Interviewer: What surface does this nanobody cover?

Designer: It lies across a helical face and neighboring strands of ParE, the toxin of the Bacillota parDE toxin-antitoxin system. Hydrophobic side chains sit there among charged ones. Every structure and every effect on binding discussed here is computed, not measured.

Interviewer: The target sequence is: MRIEISRQAEKDLAKIEMPIRKRIIKELLDLENSLAGKDIKKLKGEIDRWRLRVGDYHIIMTIDQDKVIILVLHIGHRREIYR

The starting nanobody is: QVQLVESGGGLVQAGGTLKLSCAASGSISSMERLAWYRQAPGKQRELVASIFDGGRTNYADSVKGRFTISKDNAENTLYLRMNSLKPEDTAVYYCKADEVINGRVVPYWGQGTQVTVSS

The two are predicted to dock like this:
């Protein structure tokens, strides 16, 4: 898999404190090797939307199996109301 | 800003060994992750091996036990030692570095080096 980070996700990452931001980025880069053992769930009611959990943060992404690409759409704290 | 140049590719018989090098024009010690990718004709580019700034490594299943990724921060060079080469390892091998700047992941790619494994 190749990982691509959207402009919105980059803005989201810049707002997250450095120790957690670094952990999230390492987990995203690690997805290129394998999805195994990652806390990933498909979101209900949306086409091709997946949620990766890293600590208290949810990473919303698309997974294109044909192009072998993961696109990170946005990142937010799990306690915030969002889709 | 950072240029990556691969070397060490070539023609080798099946079962043989090659060592690829990737020389960086800048410091690799600041890179979050360094990696080798490969692309065979008619196939998509795939991750072969990666090494993180803390030293943790990952390998594609197809190369585990045969390939070893390593780096030398003092020489600003990434390596891939390839043992027990198979014809299916034939590909252009690319070096990649991922630098993190203020939450942004900035990728750098080399131009590639050809590896051809004859049966």
């Amino acid at each position: 898999m190749r990982i691509e980070i959207s402009r919105q996700a980059e803005k989201d990452l810049a707002k997250i404190e450095m120790p957690i931001r670094k952990r999230i980025i390492k987990e995203l880069l690690d997805l290129e090797n394998s999805l195994a053992g990652k806390d990933i769930k498909k979101l209900k009611g949306e086409i091709d939307r997946w949620r990766l959990r890293v600590g208290d943060y949810h990473i919303i992404m698309t997974i294109d199996q044909d192009k072998v690409i993961i696109l990170v759409l946005h990142i937010g704290h799990r306690r915030e109301i969002y889709r | 800003q950072v240029q990556l140049v691969e070397s060490g590719g070539g023609l080798v018989q099946a079962g043989g060994t090659l060592k690829l090098s990737c020389a960086a024009s800048g410091s690799i010690s600041s890179m979050e992750r360094l990696a080798w990718y490969r692309q065979a004709p008619g196939k998509q580019r795939e991750l072969v091996a990666s090494i993180f700034d803390g030293g943790r490594t990952n390998y594609a299943d197809s190369v585990k036990g045969r390939f070893t990724i390593s780096k030398d921060n003092a020489e600003n060079t990434l390596y891939l030692r390839m043992n027990s080469l198979k014809p299916e390892d034939t590909a252009v091998y690319y070096c990649k570095a991922d630098e993190v700047i203020n939450g942004r992941v900035v990728p750098y790619w080399g131009q590639g080096t050809q590896v051809t494994v004859s049966s």

Numbering runs sequentially along each chain, with no antibody scheme. Mutations are always in the binder, and each variant is compared with the working design, the best so far. What does G103A+P107F do in CDR3?

Designer: Predicted binding is much stronger. The binder's G103 only grazes the target, whereas alanine's methyl group rests against target L13, A14 and R21. P107 has no lasting contact, but phenylalanine reaches target L29. Both plausibly bury more nonpolar surface, so neither gets sole credit. The pair enters the working design.

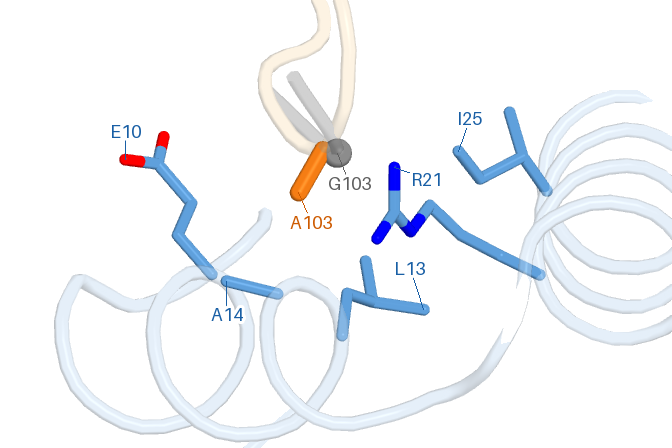
G103A beside target L13, A14 and R21, with the old side chain gray, the new one orange and target residues blue. In every panel, a dashed line is a polar contact in that particular model; some don't hold up in repeat predictions, and the text doesn't count them.

Interviewer: How about S50V+F52G, in CDR2?

Designer: Predicted binding is reduced. The binder's S50 hydrogen-bonds to target N33, which valine merely brushes. Glycine gives up the ring that F52 lays against target L29 and D30. New contacts elsewhere apparently don't compensate, and the working design stays.

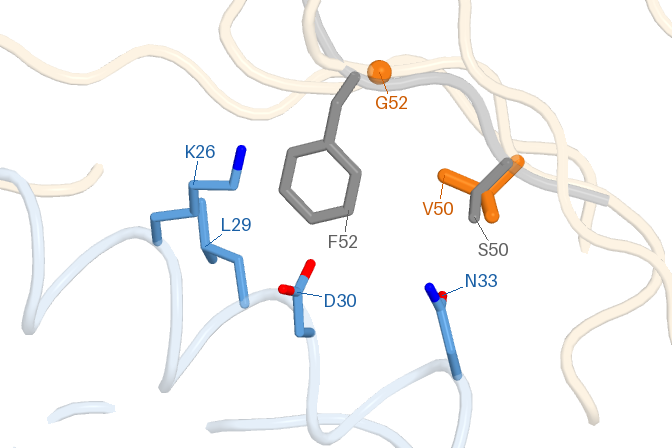
F52G and S50V near target K26, L29, D30 and N33.

Interviewer: And N58D+F107M?

Designer: The modelled interaction gets weaker. Aspartate at CDR2 position 58 keeps the contact with target N33 and adds a hydrogen bond, but brings a negative charge close to target D30. Methionine touches target I3 in place of L29. Repulsion is a plausible cost, though the lost ring could matter too.

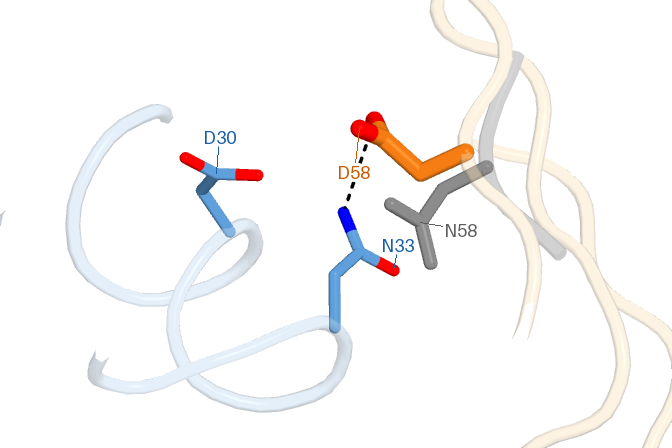
N58D beside target D30 and N33.

Interviewer: What happens with D98Y+N102G in CDR3?

Designer: That is predicted to boost binding. The binder's D98 touches target L29 but sits near the like charge of target E32. Tyrosine removes that charge, lies against both residues and hydrogen-bonds to the glutamate. Position 102 only skims target R21 and I25 before and after, so tyrosine is the likelier contributor, although it isn't tested alone. Both mutations are carried forward.

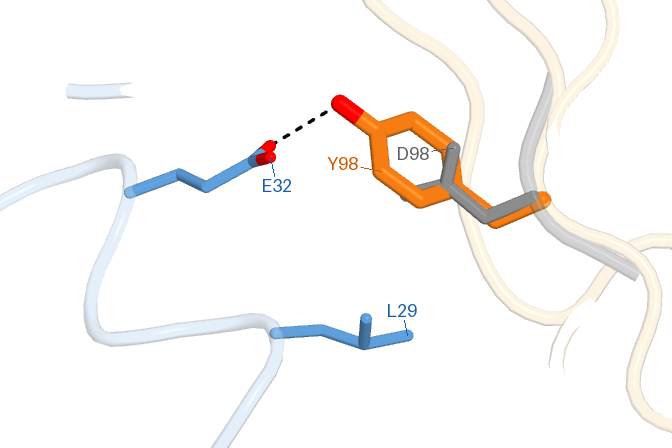
D98Y beside target L29 and E32.

Interviewer: Where does F52I+V105H lead?

Designer: To much weaker predicted binding, with no reliable placement of the binder. F52 covers target L29 and D30, while CDR3's V105 meets target I5. Trading a flat ring for a branched chain, and a small hydrophobe for a larger polar ring, may disturb both patches.

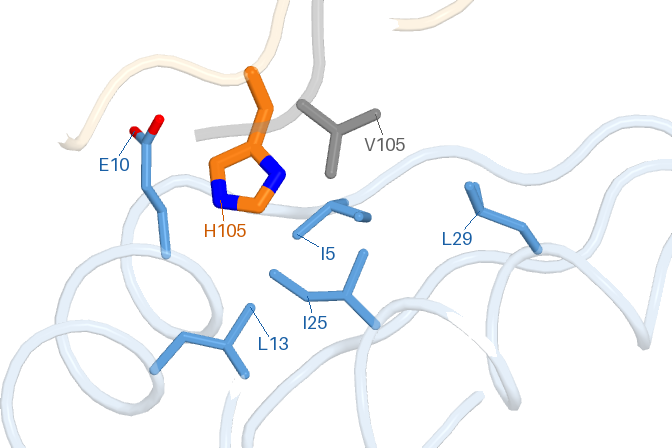
V105H, laid onto the earlier design's pose, among target I5, E10, L13, I25 and L29.

Interviewer: What about S50T+Y98W?

Designer: It is computed to be strongly unfavorable, and the binding geometry becomes uncertain. Threonine keeps the hydroxyl that binder S50 offers target N33 but adds a methyl. Tryptophan is bulkier than Y98 and lacks the hydroxyl suited to target E32. Crowding is possible, but there are no dependable new contacts to confirm it.

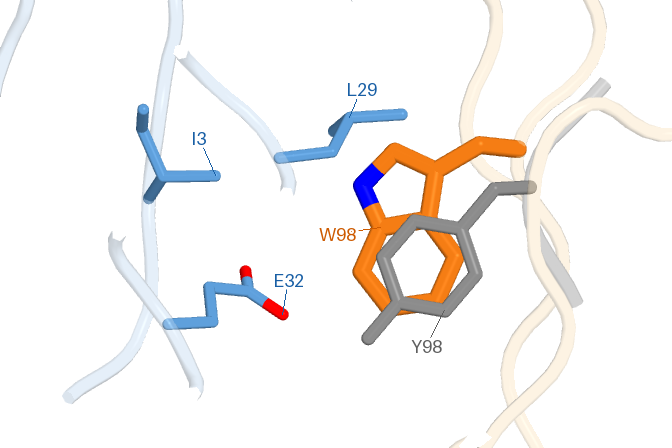
Y98W near target I3, L29 and E32.

Interviewer: Take R33Y+F52N.

Designer: Predicted binding is greatly reduced. In CDR1, R33 touches target L29, forms a salt bridge with target E32 and hydrogen-bonds to target N33. Tyrosine cannot supply that charge, and asparagine at 52 offers little nonpolar cover for the same leucine. The prediction settles on no clear complex, so these are chemical inferences.

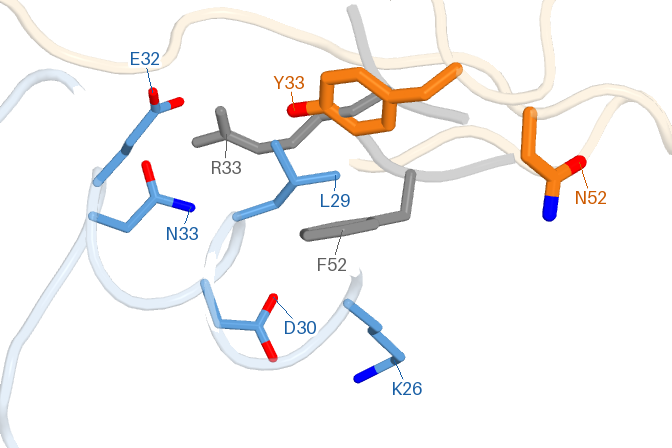
R33Y and F52N near target K26, L29, D30, E32 and N33.

Interviewer: How does R33S+A103I fare?

Designer: The modelled interaction gets far weaker, again without a trustworthy arrangement. Serine has neither arginine's reach nor its charge for target E32. Isoleucine may be too large where binder A103 meets target L13 and A14. Either change could be responsible.

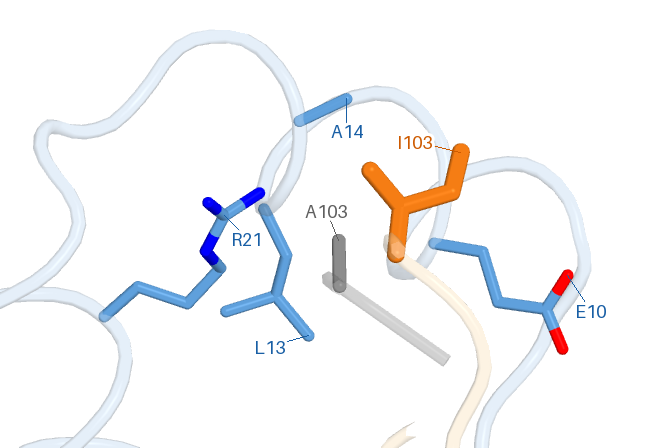
A103I near target E10, L13, A14 and R21.

Interviewer: And K96G+Y98K, both in CDR3?

Designer: They are predicted to diminish binding sharply. The binder's K96 makes a salt bridge with target E32, and Y98 contacts both that glutamate and target L29. This variant shifts the positive charge along the loop and removes the ring. No convincing pose emerges, which suggests that a nearby lysine isn't enough to replace that arrangement.

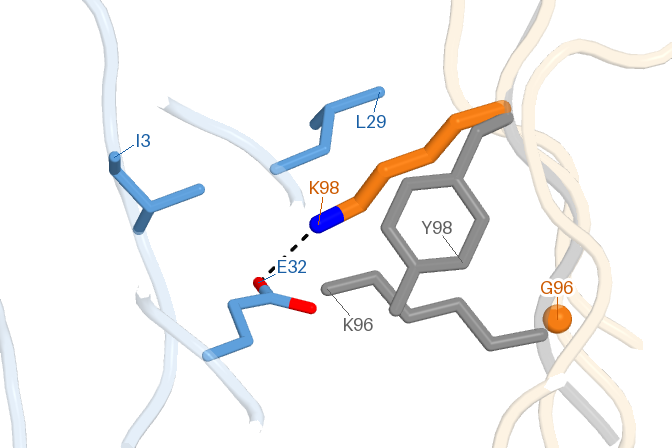
Y98K and K96G near target I3, L29 and E32.

Interviewer: What comes of N58Q+F107W?

Designer: Predicted binding is much weaker. Glutamine keeps the contact with target N33 and gains a hydrogen bond to target D30. Tryptophan reaches target I3 and L29, where F107 at this stage touches only I3. Those look like gains, but binder R33 and S50 both lose their hydrogen bonds to target N33. The larger side chains may unsettle their neighbors, though the contacts don't fully explain so large a drop.

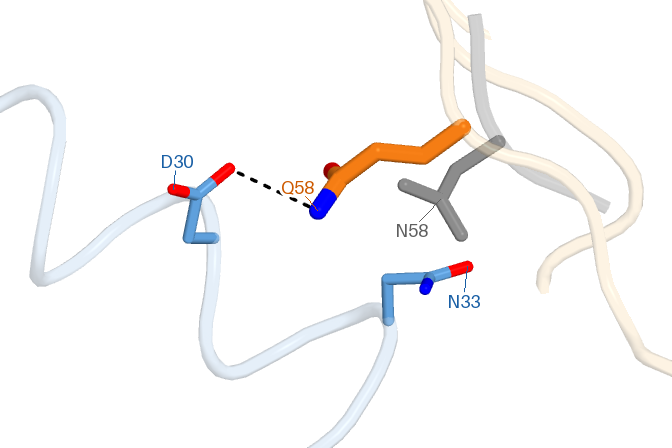
N58Q beside target D30 and N33.

Interviewer: What is the result for G102F+A103P?

Designer: It is computed to be highly unfavorable. Phenylalanine settles against target A14 and R21, where glycine made little contact. Proline keeps alanine's contact with target A14 but loses L13. Replacing glycine and adding proline also restricts the backbone, which may distort this stretch of CDR3.

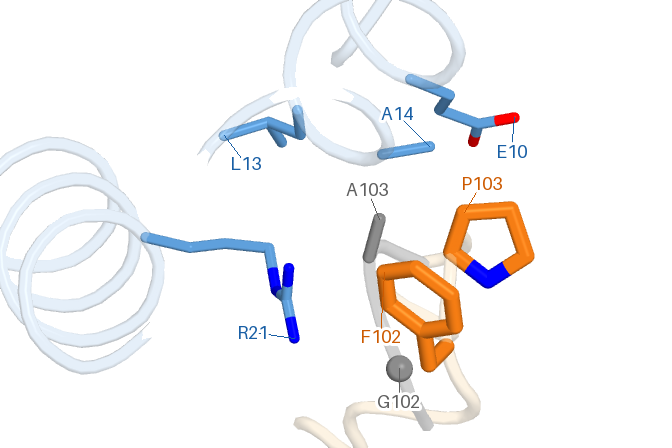
A103P and G102F near target E10, L13, A14 and R21.

Interviewer: And G102N+A103G at the same positions?

Designer: Predicted binding falls steeply, and the binder's position is unresolved. Both residues revert to their starting identities, removing the methyl that meets target L13 and A14. Since Y98 and F107 remain, those two evidently don't suffice without the glycine-alanine pair.

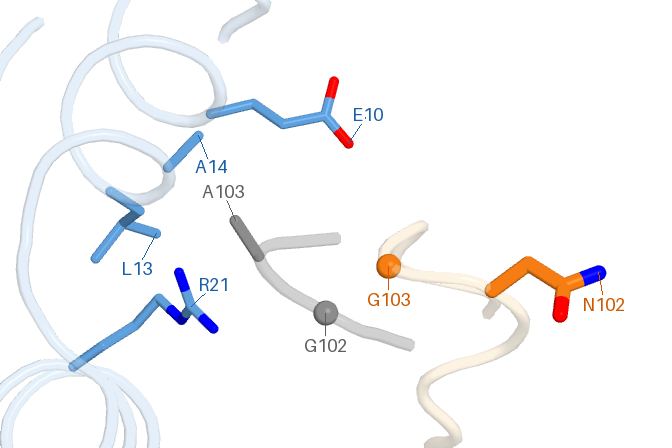
A103G and G102N, laid onto the earlier design's pose, near target E10, L13, A14 and R21.

Interviewer: How about R33L+N58Y?

Designer: The modelled interaction gets much weaker. Leucine still touches target L29 but loses arginine's salt bridge to target E32 and hydrogen bond to target N33. Tyrosine stays against that asparagine and bonds to its backbone, while binder F52 slips off target L29. Nonpolar contact at position 33 seems a poor substitute for charge, though tyrosine may share the blame.

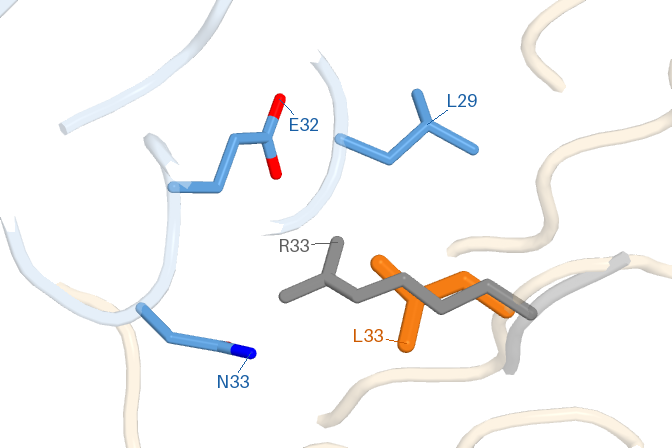
R33L beside target L29, E32 and N33.

Interviewer: What does V105Y+F107Y do?

Designer: Predicted binding is drastically reduced, with no dependable docking. Binder V105 and F107 rest on target I5 and I3, both strand residues. Tyrosine adds considerable bulk at 105 and a hydroxyl at both sites, which may suit these nonpolar partners poorly.

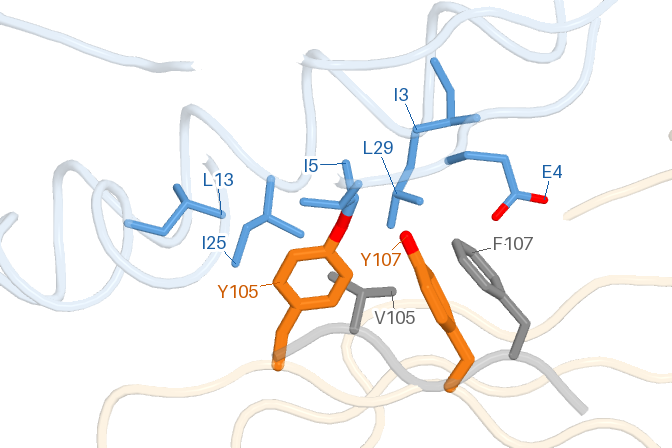
V105Y and F107Y near target I3, I5, L13, I25 and L29.

Interviewer: And K96R+A103N?

Designer: That pair is predicted to diminish binding greatly, and the complex is poorly defined. Arginine retains the charge that binder K96 presents to target E32, though in a different shape. Asparagine puts a larger, polar group where alanine meets target L13 and A14. I suspect the latter, but the effects can't be separated.

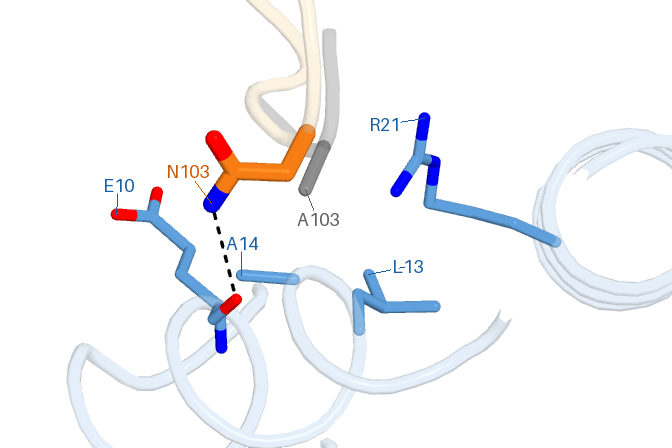
A103N near target E10, L13, A14 and R21.

Interviewer: What about R33K+F52W?

Designer: Predicted binding is improved. Lysine keeps the salt bridge to target E32 and hydrogen-bonds to the backbone of target L29, giving up arginine's packing on that leucine and its bond to target N33. Tryptophan covers target L29 and D30 as phenylalanine does, with a broader ring. The binder's own E32 also gains a salt bridge with target K22. Preserving both charge and aromatic character may be what lets this pair fit, and both mutations join the working design.

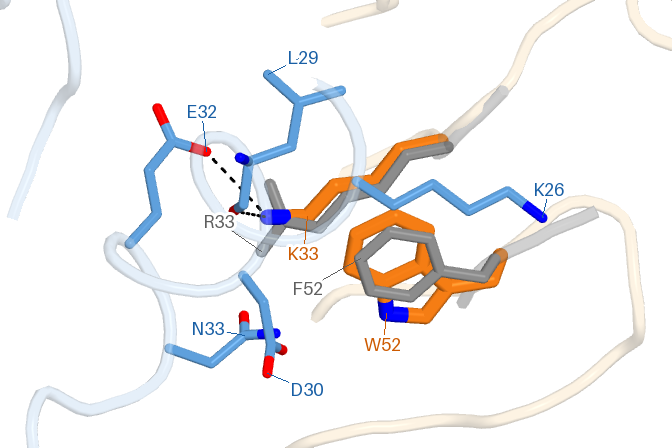
F52W and R33K near target K26, L29, D30, E32 and N33.

Interviewer: And G102K+V105P?

Designer: Predicted binding is far weaker. Lysine finds no stable partner, where glycine at least brushes target R21 and I25. Proline holds on to target I25 but loses valine's contact with target I5. Over in CDR1, binder E32 loses its salt bridge to target K22 and its packing on target K26 and L29, so the disturbance seems to spread beyond CDR3.

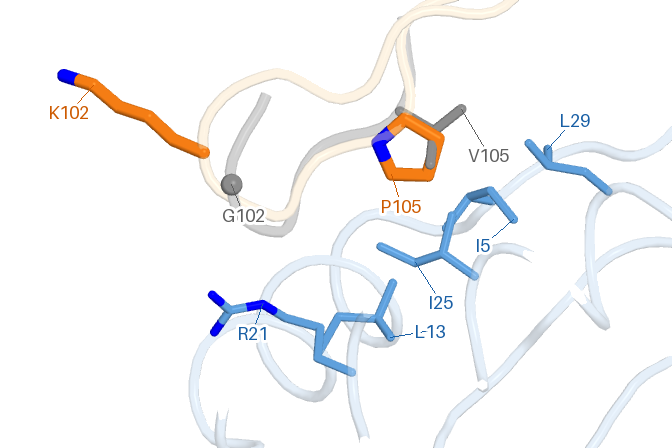
V105P and G102K near target I5, L13, R21, I25 and L29.

Interviewer: Which design comes out best overall?

Designer: The one carrying R33K+F52W+D98Y+N102G+A103+P107F's full set of retained changes, with alanine replacing glycine at 103. Its predicted binding is much stronger than the starting nanobody's, and its interface is modelled with confidence.

Its sequence is: QVQLVESGGGLVQAGGTLKLSCAASGSISSMEKLAWYRQAPGKQRELVASIWDGGRTNYADSVKGRFTISKDNAENTLYLRMNSLKPEDTAVYYCKAYEVIGARVVFYWGQGTQVTVSS

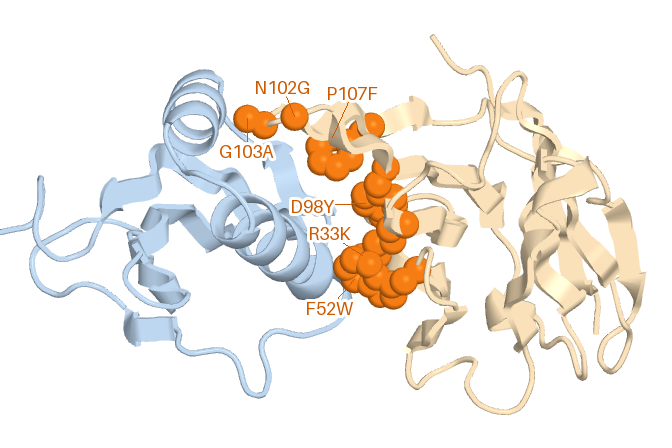
The final complex, with the target pale blue, the binder pale orange and side chains that differ from the start as orange spheres.

Interviewer: So what does this target want from a binder?

Designer: Around target L29 and E32, the predictions favor aromatic cover with positive charge: binder W52, Y98 and F107 on the leucine, and K33 and K96 paired with the glutamate, which also accepts hydrogen bonds from Y98 and framework Y37. Binder E32 complements target K22 and K26, and binder R56 complements target D30. Small polar side chains, S50 and N58, suit target N33.

Along CDR3, they favor glycine at 102, alanine at 103 against target L13 and A14, and a compact hydrophobe at 105 against target I5 and I25.

They disfavor acidic groups beside target D30 or E32, losing the charge at binder position 33 or the ring at 52, and bulk or proline at 102, 103 and 105. Because the mutations come in pairs, these preferences are inferences, and whether any design really binds remains unknown.